# Shaping an antibody against a small sulfur carrier protein

The surface this antibody covers is a patch of β-strands and their neighboring loops, with exposed backbone, acidic side chains and a few hydrophobic spots. It belongs to the molybdopterin synthase sulfur carrier subunit of a Chloroflexota bacterium. All structures and binding effects here are computed rather than measured, and they may be mistaken.

Target sequence: MACVYIPSLMQKLSNGISQIEVDGQNVREVIDNLDLKFPGIKDKLVENKGPIPKLKSSISVAVDGQITNVGLIQKISPNCEIHFLPAIAGGS

Starting antibody variable domains: VH: EVQLQESGAELMKPGASVKISCKATGYTKGVHPIEWIKQRPGHSLEWIGEIYAQIGLPYYNEKVKGKVTFTADASSNTAYMQLSSLTSEDSAVYYCAREKRSKIYWGQGTTLTVSS VL: DIELTQSPATLSVTPGDSVSLSCRASQSVDKFLHWYQQKSHESPRLLIKYATELVSGIPSRFSGSGSGTDFTLSINSVETEDFGVYFCQQTYVLPKTFGGGTKLDIK

This is the structural model for those sequences.
Amino acid sequence: MACVYIPSLMQKLSNGISQIEVDGQNVREVIDNLDLKFPGIKDKLVENKGPIPKLKSSISVAVDGQITNVGLIQKISPNCEIHFLPAIAGGS
Amino acid sequence: EVQLQESGAELMKPGASVKISCKATGYTKGVHPIEWIKQRPGHSLEWIGEIYAQIGLPYYNEKVKGKVTFTADASSNTAYMQLSSLTSEDSAVYYCAREKRSKIYWGQGTTLTVSS
Amino acid sequence: DIELTQSPATLSVTPGDSVSLSCRASQSVDKFLHWYQQKSHESPRLLIKYATELVSGIPSRFSGSGSGTDFTLSINSVETEDFGVYFCQQTYVLPKTFGGGTKLDIK
């Protein structure tokens, strides 16, 4: 189980929930399982415009406080913390 | 090992502004937010908000809207909280805290006294 | 804002007694309820995370139970170092909120 932190900018998608526990072995699986709980949230995090899904350029993901360099394939350990954050360049 | 060191006690007059600092030391790589908590004497803890220092992204409790401003200097691992237009209601101990996987680290607290 | 109501406000006991402290949330906070101990002039100390998870280094006489809206912190065989104030905190919905506290006093 990973603890997912949803920032205030996205909390309408989670009906006000800021912290939730989700299963998954990598970031993609965590997002898939998060979408099962909050349908539509994956579409705000992932784009499917190419042969391989990737994080939207407006989104950064931190795993245990470190921004992932490998995106959706980033491995998840038990009890890790995942933060979805707006990308700084995307916020300007 | 993570340690949070807050700035020293402050004695202020009503109407002034003050800036309290929270410096993280040790291996503190990552973007875990710095949280701020207020405790008035004899009262419970009040969560003021948090800041993701690496990206400058604050979130404030609505109760402190207009009173508090968070900033951060990522290069020095230091978060700041500025309180403006001080009143006696702002007299409290202010803690910073940082959660990192299974543990939470608290600063020693900064006592702010606002008196006329 | 989610309100956390702690009861009793004060609990006077003799060392060796076992006690239970209550925290009730105004709406479900799932498992995202945490327990802190605070002694006079000290920073809060986390005891229990996610309702039931004992934090490393905390004595096993402390335990937590509950989910949703009703939570309990239990202390088996209170020791003199356990006197102080206990707070619950929820992190499920922002803003994070704390209960009003339960003061554990020596009888």
């Amino acid at each position: 189980m990973a603890c997912v932190y949803i920032p205030s900018l996205m909390q309408k998608l989670s009906n006000g929930i800021s912290q939730i526990e989700v299963d998954g072995q990598n970031v993609r699986e965590v997002i898939d399982n998060l979408d099962l709980k909050f349908p539509g949230i994956k579409d705000k995090l992932v784009e499917n415009k190419g042969p391989i899904p990737k994080l939207k350029s407006s989104i950064s993901v931190a795993v245990d406080g470190q921004i992932t360099n490998v995106g959706l394939i980033q491995k998840i350990s038990p009890n890790c913390e995942i933060h979805f954050l707006p990308a700084i360049a995307g916020g300007s | 090992e993570v340690q949070l060191q807050e700035s020293g006690a402050e004695l202020m007059k009503p109407g002034a502004s003050v800036k309290i600092s929270c410096k993280a030391t040790g291996y503190t790589k990552g973007v875990h937010p710095i949280e701020w908590i207020k405790q008035r004497p004899g009262h419970s803890l009040e969560w003021i908000g948090e800041i993701y220092a690496q990206i400058g992204l604050p979130y404030y409790n609505e109760k402190v809207k207009g009173k508090v401003t968070f900033t951060a200097d990522a290069s020095s691992n230091t978060a700041y909280m500025q309180l403006s237009s001080l009143t006696s209601e702002d007299s409290a101990v202010y803690y910073c805290a940082r959660e990192k996987r299974s543990k939470i680290y608290w600063g020693q607290g900064t006592t702010l006294t606002v008196s006329s | 804002d989610i309100e956390l109501t702690q009861s009793p406000a004060t609990l006077s006991v003799t060392p060796g007694d076992s006690v239970s402290l209550s925290c009730r949330a105004s709406q479900s906070v799932d498992k995202f309820l945490h327990w802190y101990q605070q002694k006079s002039h000290e920073s809060p100390r986390l005891l229990i995370k996610y309702a039931t998870e004992l934090v490393s280094g905390i004595p096993s006489r402390f335990s937590g139970s509950g989910s949703g809206t009703d939570f309990t912190l239990s202390i088996n065989s209170v020791e003199t170092e356990d006197f102080g104030v206990y707070f619950c905190q929820q992190t499920y919905v922002l803003p994070k909120t704390f209960g009003g506290g339960t003061k554990l006093d020596i009888k």

Residues are numbered sequentially along each chain, not by an antibody scheme. Antibody residues are marked heavy-chain or light-chain.

At the start, the light chain lies along the target's stretch from Gly16 to Glu21. The heavy chain covers the target's Asp64–Ile67 region, the strand carrying Glu81, His83 and Leu85, and the area around Tyr5 and Ser8. Each step edits the running best and is compared with it.

## The third loop of each chain and its neighbors

Step 1. What happens when heavy-chain Leu57Tyr and Arg101Tyr are combined with light-chain Tyr92His?

Prediction: affinity rises, and this becomes the running best. In CDR-H2, heavy-chain Leu57 rests only against the target's Pro86. Tyrosine keeps that contact, reaches Pro7 and hydrogen-bonds to Ser8. In CDR-H3, heavy-chain Tyr101 preserves the backbone bond to the target's Glu81, while also lying against Asp64 and bonding to its backbone.

In CDR-L3, light-chain His92 stays against the target's Ile17 and extends the hydrogen bonding from Ser18 to the backbone of Gln19. Each new residue pairs a ring with a polar group, a plausible fit for a partly polar surface, but this step cannot divide the credit.

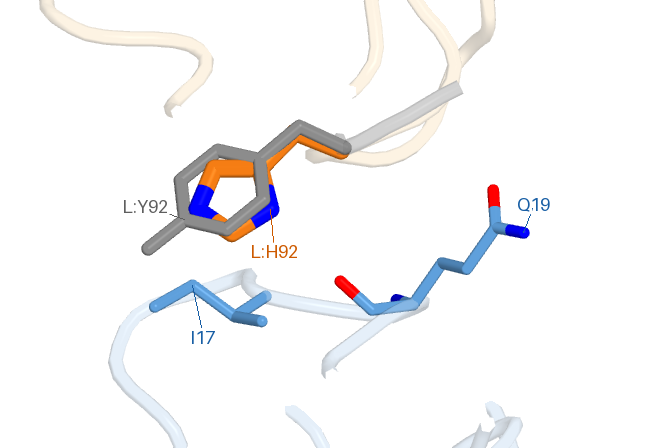
Light-chain Tyr92His beside the target's Ile17 and Gln19, with the old side chain in gray, the new one in orange and target residues in blue. Dashes in these pictures mark polar contacts in a single prediction; the discussion ignores those that don't recur across predictions.

Step 2. What does heavy-chain Ser102Asp do in CDR-H3?

Prediction: affinity falls sharply, so the serine stays. It only grazes the target's Glu81, and aspartate finds no stable contact at all. Light-chain His92 also loses some backbone bonding to the target's Ser18 and Gln19. Charge repulsion is a reasonable guess, since heavy-chain Glu99 already places a negative charge near the target's Glu81.

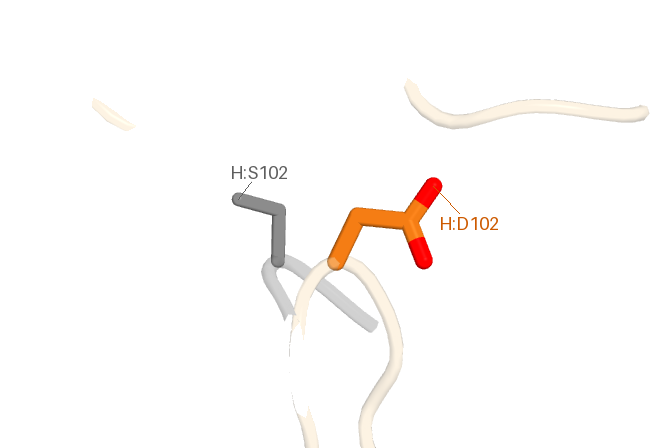
Heavy-chain Ser102Asp, with no target residue near enough to be drawn.

Step 3. How does the design respond to light-chain Leu94Asn in CDR-L3?

Prediction: affinity rises, and the edit joins the running best. Leucine leans on the target's Gln11 and Ser18. Asparagine gives up Gln11 but stays against Ser18 and hydrogen-bonds to it, while its backbone pairs with that of the target's Gly16. An amide can both donate and accept hydrogen bonds, so it probably suits this polar loop better than a hydrocarbon does.

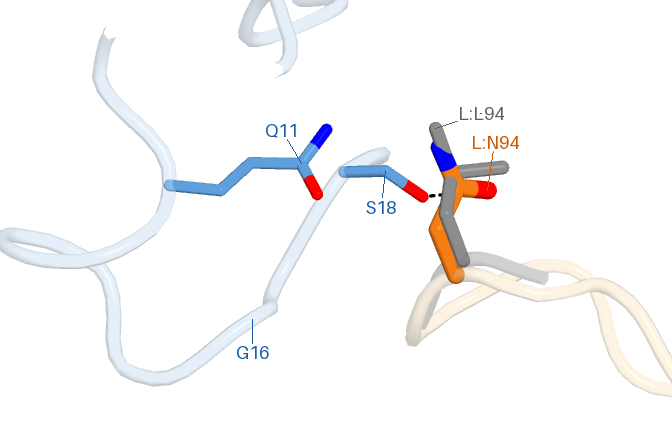
Light-chain Leu94Asn with the target's Gln11, Gly16 and Ser18.

Step 4. What about light-chain His92Asn, in the same loop?

Prediction: a large fall in affinity, so histidine remains. Asparagine keeps the hydrogen bonds to the backbone of the target's Ser18 and Gln19, but no longer rests against Ile17. Hydrogen bonds alone seem insufficient here. The histidine ring probably matters because it also covers a hydrophobic side chain.

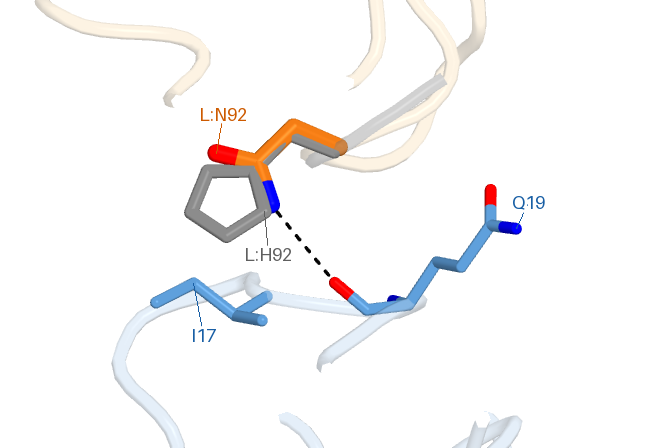
Light-chain His92Asn next to the target's Ile17 and Gln19.

## The flanks of the target's 16–21 stretch, and edits across the interface

Step 5. What comes of pairing heavy-chain Gly30Glu with light-chain Phe32Pro?

Prediction: affinity drops steeply, and neither edit is kept. In CDR-L1, light-chain Phe32 lies across the target's Gln19 and Ile20, whereas proline hardly reaches Gln19. Neighboring light-chain Lys31 also stops nestling against the target's Glu21.

In CDR-H1, heavy-chain Glu30 makes closer contact with the target's Gly65 than glycine does, and heavy-chain Pro33 and Tyr52 gain contacts with the target's His83. These do not compensate. Losing the broad aromatic ring is the likelier cause, although either edit could disturb its loop.

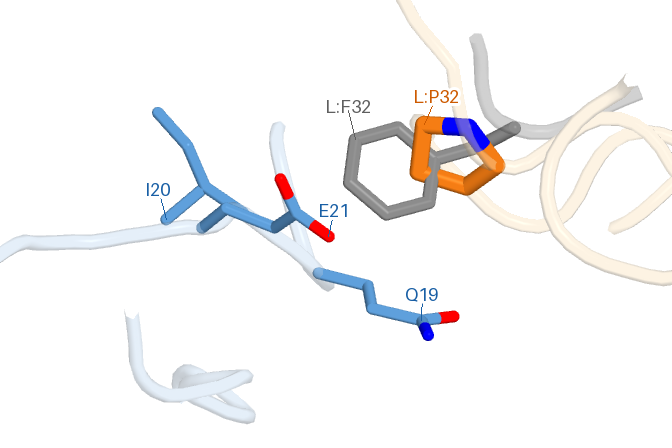
Light-chain Phe32Pro with the target's Gln19, Ile20 and Glu21.

Step 6. Where does light-chain His92Tyr, which restores the starting residue, leave the design?

Prediction: affinity falls, and histidine stays. Tyrosine holds on to the target's Ile17 and the backbone of Ser18, but loses the bonds to Gln19. This complements step 4: asparagine keeps the Gln19 bonds, tyrosine keeps the Ile17 contact, and only histidine manages both. It also suggests that histidine contributes to the gain in step 1.

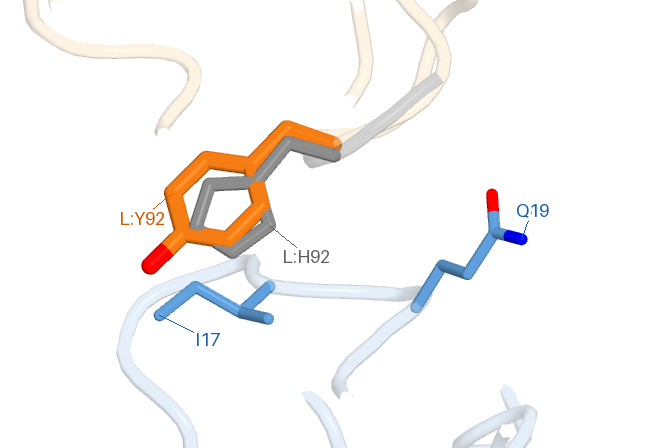
Light-chain His92Tyr beside the target's Ile17 and Gln19.

Step 7. How do heavy-chain Ser102Met and light-chain Phe32Leu fare together?

Prediction: affinity falls a long way, and both are dropped. Heavy-chain Met102 merely brushes the target's Asn79 and Glu81. Light-chain Leu32 keeps contact with the target's Gln19 but not Ile20, which light-chain His92 now touches.

Nearby, light-chain Lys31 loses its snug contact with the target's Glu21, and light-chain Tyr50 its hydrogen bond to Gln19. Heavy-chain Tyr52 gains a bond to the target's His83. Leucine may be a poor substitute for a flat ring, though the methionine could share the blame.

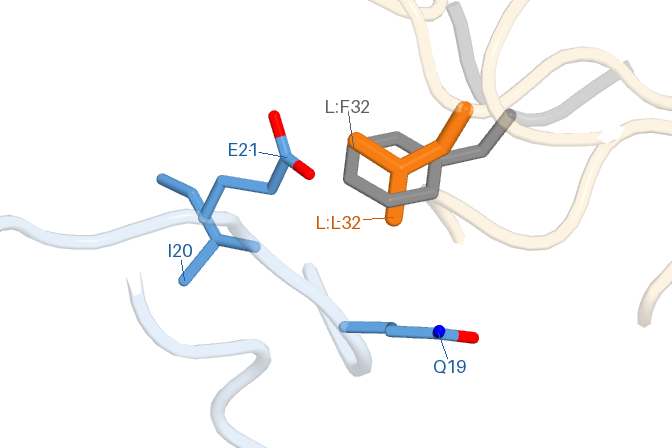
Light-chain Phe32Leu with the target's Gln19, Ile20 and Glu21.

Step 8. What is the effect of heavy-chain Tyr52Asn together with light-chain Phe32Tyr and Val93Asn?

Prediction: a steep fall in affinity, leaving the running best as it is. Before the edits, heavy-chain Tyr52 covers the target's His83 and Leu85, light-chain Phe32 covers Gln19 and Ile20, and light-chain Val93 sits against Gly16 and Ile17. Afterward, the antibody cannot be placed reliably, so there are no new contacts to interpret. Each edit removes nonpolar surface or adds polarity, which may matter, but none can be singled out.

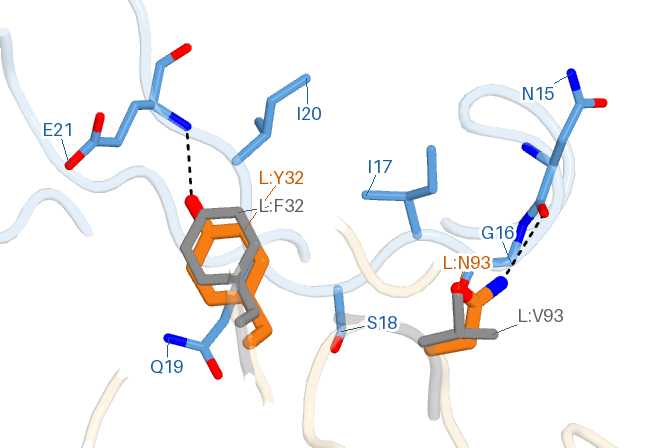
Light-chain Phe32Tyr and Val93Asn along the target's stretch from Asn15 to Glu21.

Step 9. What follows from light-chain Lys31Arg and Tyr50Trp?

Prediction: affinity is about level, and the edits are not carried forward. Light-chain Arg31 keeps lysine's close contact and salt bridge with the target's Glu21, as suits another long, positive side chain. In CDR-L2, light-chain Trp50 exchanges tyrosine's hydrogen bond to the target's Gln19 for contact with Cys3 and Glu81. Light-chain His92 also loses its backbone pairing with Gln19. The added surface may roughly offset the lost bonds.

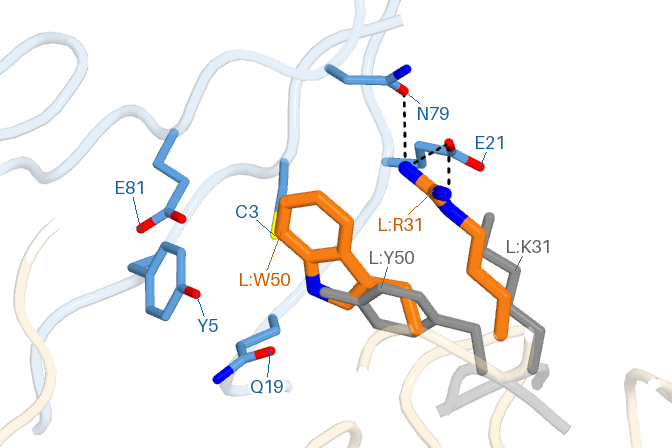
Light-chain Tyr50Trp and Lys31Arg among the target's Cys3, Tyr5, Gln19, Glu21, Asn79 and Glu81.

## The face around the target's His83 and Leu85

Step 10. What does heavy-chain Tyr52Arg do in CDR-H2?

Prediction: affinity falls heavily, so tyrosine stays. Its ring covers the target's His83 and Leu85, while arginine reaches only Leu85. Heavy-chain Val31 picks up contact with the target's His83, and light-chain Tyr50 loses its bond to Gln19. This site seems to favor an aromatic ring, which would also fit the result with asparagine in step 8.

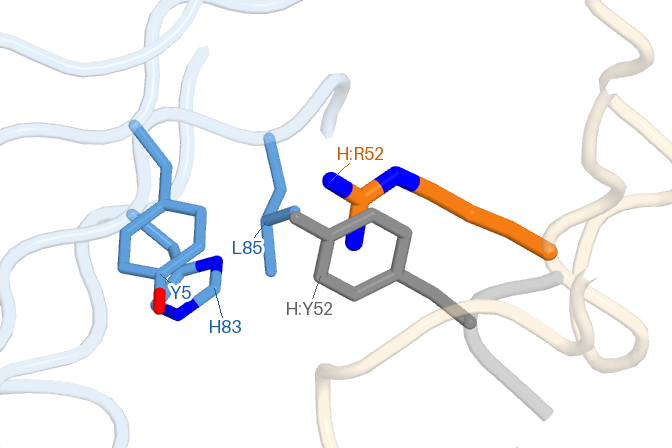
Heavy-chain Tyr52Arg with the target's Tyr5, His83 and Leu85.

Step 11. How do heavy-chain Val31Phe, His32Gln and Gln54Met play out?

Prediction: affinity is much lower, and all are discarded. Heavy-chain Val31 touches the target's Gly65, Ile67 and Leu85, and pairs backbone to backbone with Gly65. Phenylalanine adds contact with Ala62 but loses that pairing.

Heavy-chain Gln32 gives up histidine's hydrogen bond to the target's Glu81. Heavy-chain position 54 stays peripheral, skimming the target's Ile88 before and Ser92 after. Heavy-chain Tyr52 gains a bond to the target's His83, yet the lost CDR-H1 bonds may count for more. Perhaps the bulkier ring pushes that loop out of register.

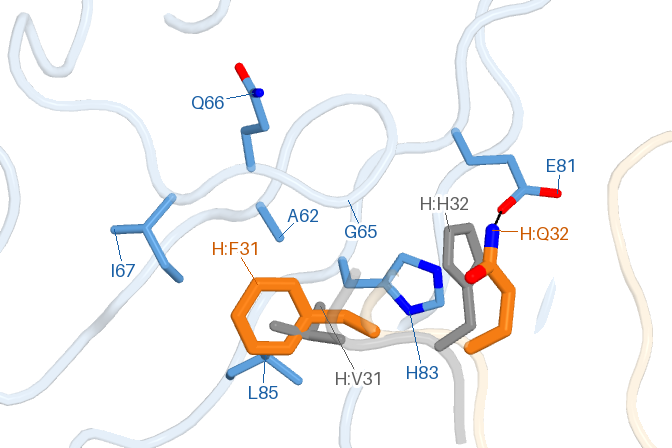
Heavy-chain Val31Phe and His32Gln near the target's Ala62, Gly65, Ile67, Glu81, His83 and Leu85.

## The target's loops at Ser8, Ser18 and Gly65

Step 12. What if heavy-chain Tyr59Trp accompanies light-chain Asn94Leu?

Prediction: a large drop in affinity, and neither edit survives. In CDR-H2, heavy-chain Trp59 rests on the target's Ser8 just as tyrosine does. Light-chain Leu94 retains the backbone pairing with the target's Gly16 and the contact with Ser18, but cannot make asparagine's side-chain bond to Ser18. That agrees with step 3, though the contacts do not reveal how much tryptophan adds to the loss.

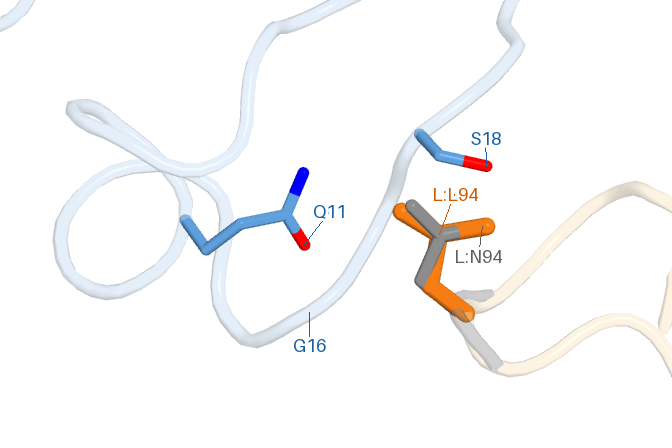
Light-chain Asn94Leu with the target's Gln11, Gly16 and Ser18.

Step 13. What results from heavy-chain His32Tyr with light-chain Lys96Arg?

Prediction: affinity rises, and both edits enter the running best. Heavy-chain His32 hydrogen-bonds to the target's Glu81. Tyrosine instead lies against Asp64 and Gly65 and bonds to their backbone, a natural use for a ring tipped with a hydroxyl.

In CDR-L3, light-chain Lys96 has no lasting contact, and arginine only skims the target's Tyr5 and Gln19. Elsewhere, heavy-chain Tyr52 gains a hydrogen bond to the target's His83, and heavy-chain Ser102 a backbone bond to Glu81. The tyrosine looks like the main contributor, but it is not tested alone.

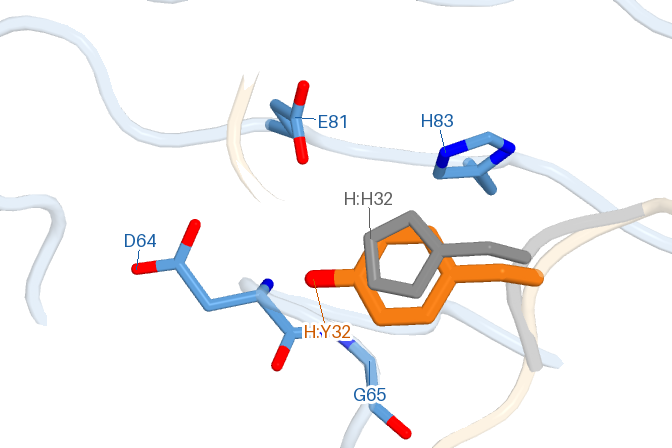
Heavy-chain His32Tyr with the target's Asp64, Gly65, Glu81 and His83.

Step 14. How does the design take heavy-chain Gly30Asp and Gln54Lys?

Prediction: affinity is essentially unchanged, and the running best stands. Heavy-chain Asp30 settles against the target's Gly65, which glycine only grazes. Heavy-chain position 54 has no stable contact with either side chain.

Heavy-chain Val31 and Tyr32 gain some close contacts, while hydrogen bonds to the target's Asp64, Glu81 and His83 are lost, so the changes may cancel. Tolerance of an acid at heavy-chain position 30 also points toward the proline as the problem in step 5.

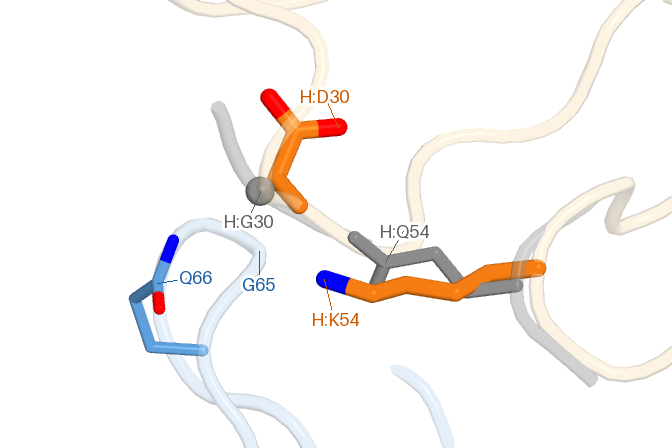
Heavy-chain Gly30Asp and Gln54Lys near the target's Gly65 and Gln66.

## The target's Gln19–Glu21 strand

Step 15. What does light-chain Phe32Tyr do on its own?

Prediction: affinity falls sharply, and phenylalanine stays. Both rings cover the target's Gln19, Ile20 and Glu21, and tyrosine even adds a hydrogen bond to the Glu21 backbone. Farther away, heavy-chain Tyr57 loses its bond to the target's Ser8 backbone and its contact with Leu85, and heavy-chain Ser102 loses a bond to Glu81.

The local contacts do not explain the fall. Making room for the hydroxyl may shift the whole antibody, and this edit could account for much of the loss in step 8.

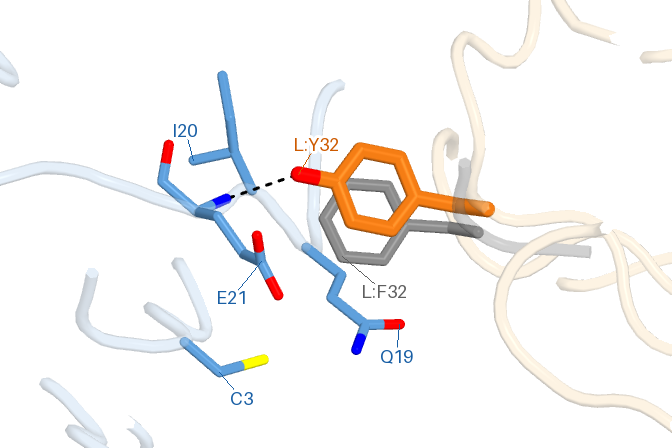
Light-chain Phe32Tyr with the target's Cys3, Gln19, Ile20 and Glu21.

## The resulting antibody

The overall best is the design from step 13. It carries heavy-chain His32Tyr, Leu57Tyr and Arg101Tyr, and light-chain Tyr92His, Leu94Asn and Lys96Arg. Its predicted affinity is far above that of the starting design, and its interface is modelled with confidence.

Final sequence: VH: EVQLQESGAELMKPGASVKISCKATGYTKGVYPIEWIKQRPGHSLEWIGEIYAQIGYPYYNEKVKGKVTFTADASSNTAYMQLSSLTSEDSAVYYCAREKYSKIYWGQGTTLTVSS VL: DIELTQSPATLSVTPGDSVSLSCRASQSVDKFLHWYQQKSHESPRLLIKYATELVSGIPSRFSGSGSGTDFTLSINSVETEDFGVYFCQQTHVNPRTFGGGTKLDIK

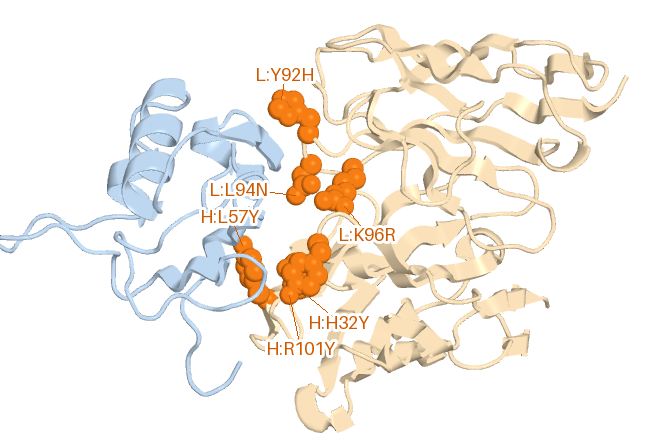
The whole final complex, with the target in pale blue, the antibody in pale orange and side chains that differ from the start as orange spheres.

## What this target wants

Along the target's Gly16–Glu21 stretch, the predictions favor backbone pairing backed by closely fitted side chains. Light-chain His92 covers Ile17 while bonding to Gln19, light-chain Asn94 bonds to Ser18, and light-chain Phe32 lies flat across the strand. Either lysine or arginine at light-chain position 31 can form the salt bridge with the target's Glu21.

On the heavy-chain side, they favor tyrosines that combine surface contact with hydrogen bonding. The clearest case is heavy-chain Tyr52, over the target's His83 and Leu85. Heavy-chain Tyr57 at the target's Pro7, Ser8 and Pro86, and heavy-chain Tyr32 and Tyr101 at its Asp64–Gly65 loop, fit the pattern, though each arrives alongside other edits. Small residues appear to suit heavy-chain positions 31 and 102, while positions 30 and 54 seem more permissive.

The predictions argue against an acid at heavy-chain position 102, near the target's Glu81, and against giving up the rings at heavy-chain position 52 or light-chain position 92. They also disfavor every tested replacement of light-chain Phe32, even tyrosine, whose extra hydrogen bond comes with lost contacts elsewhere.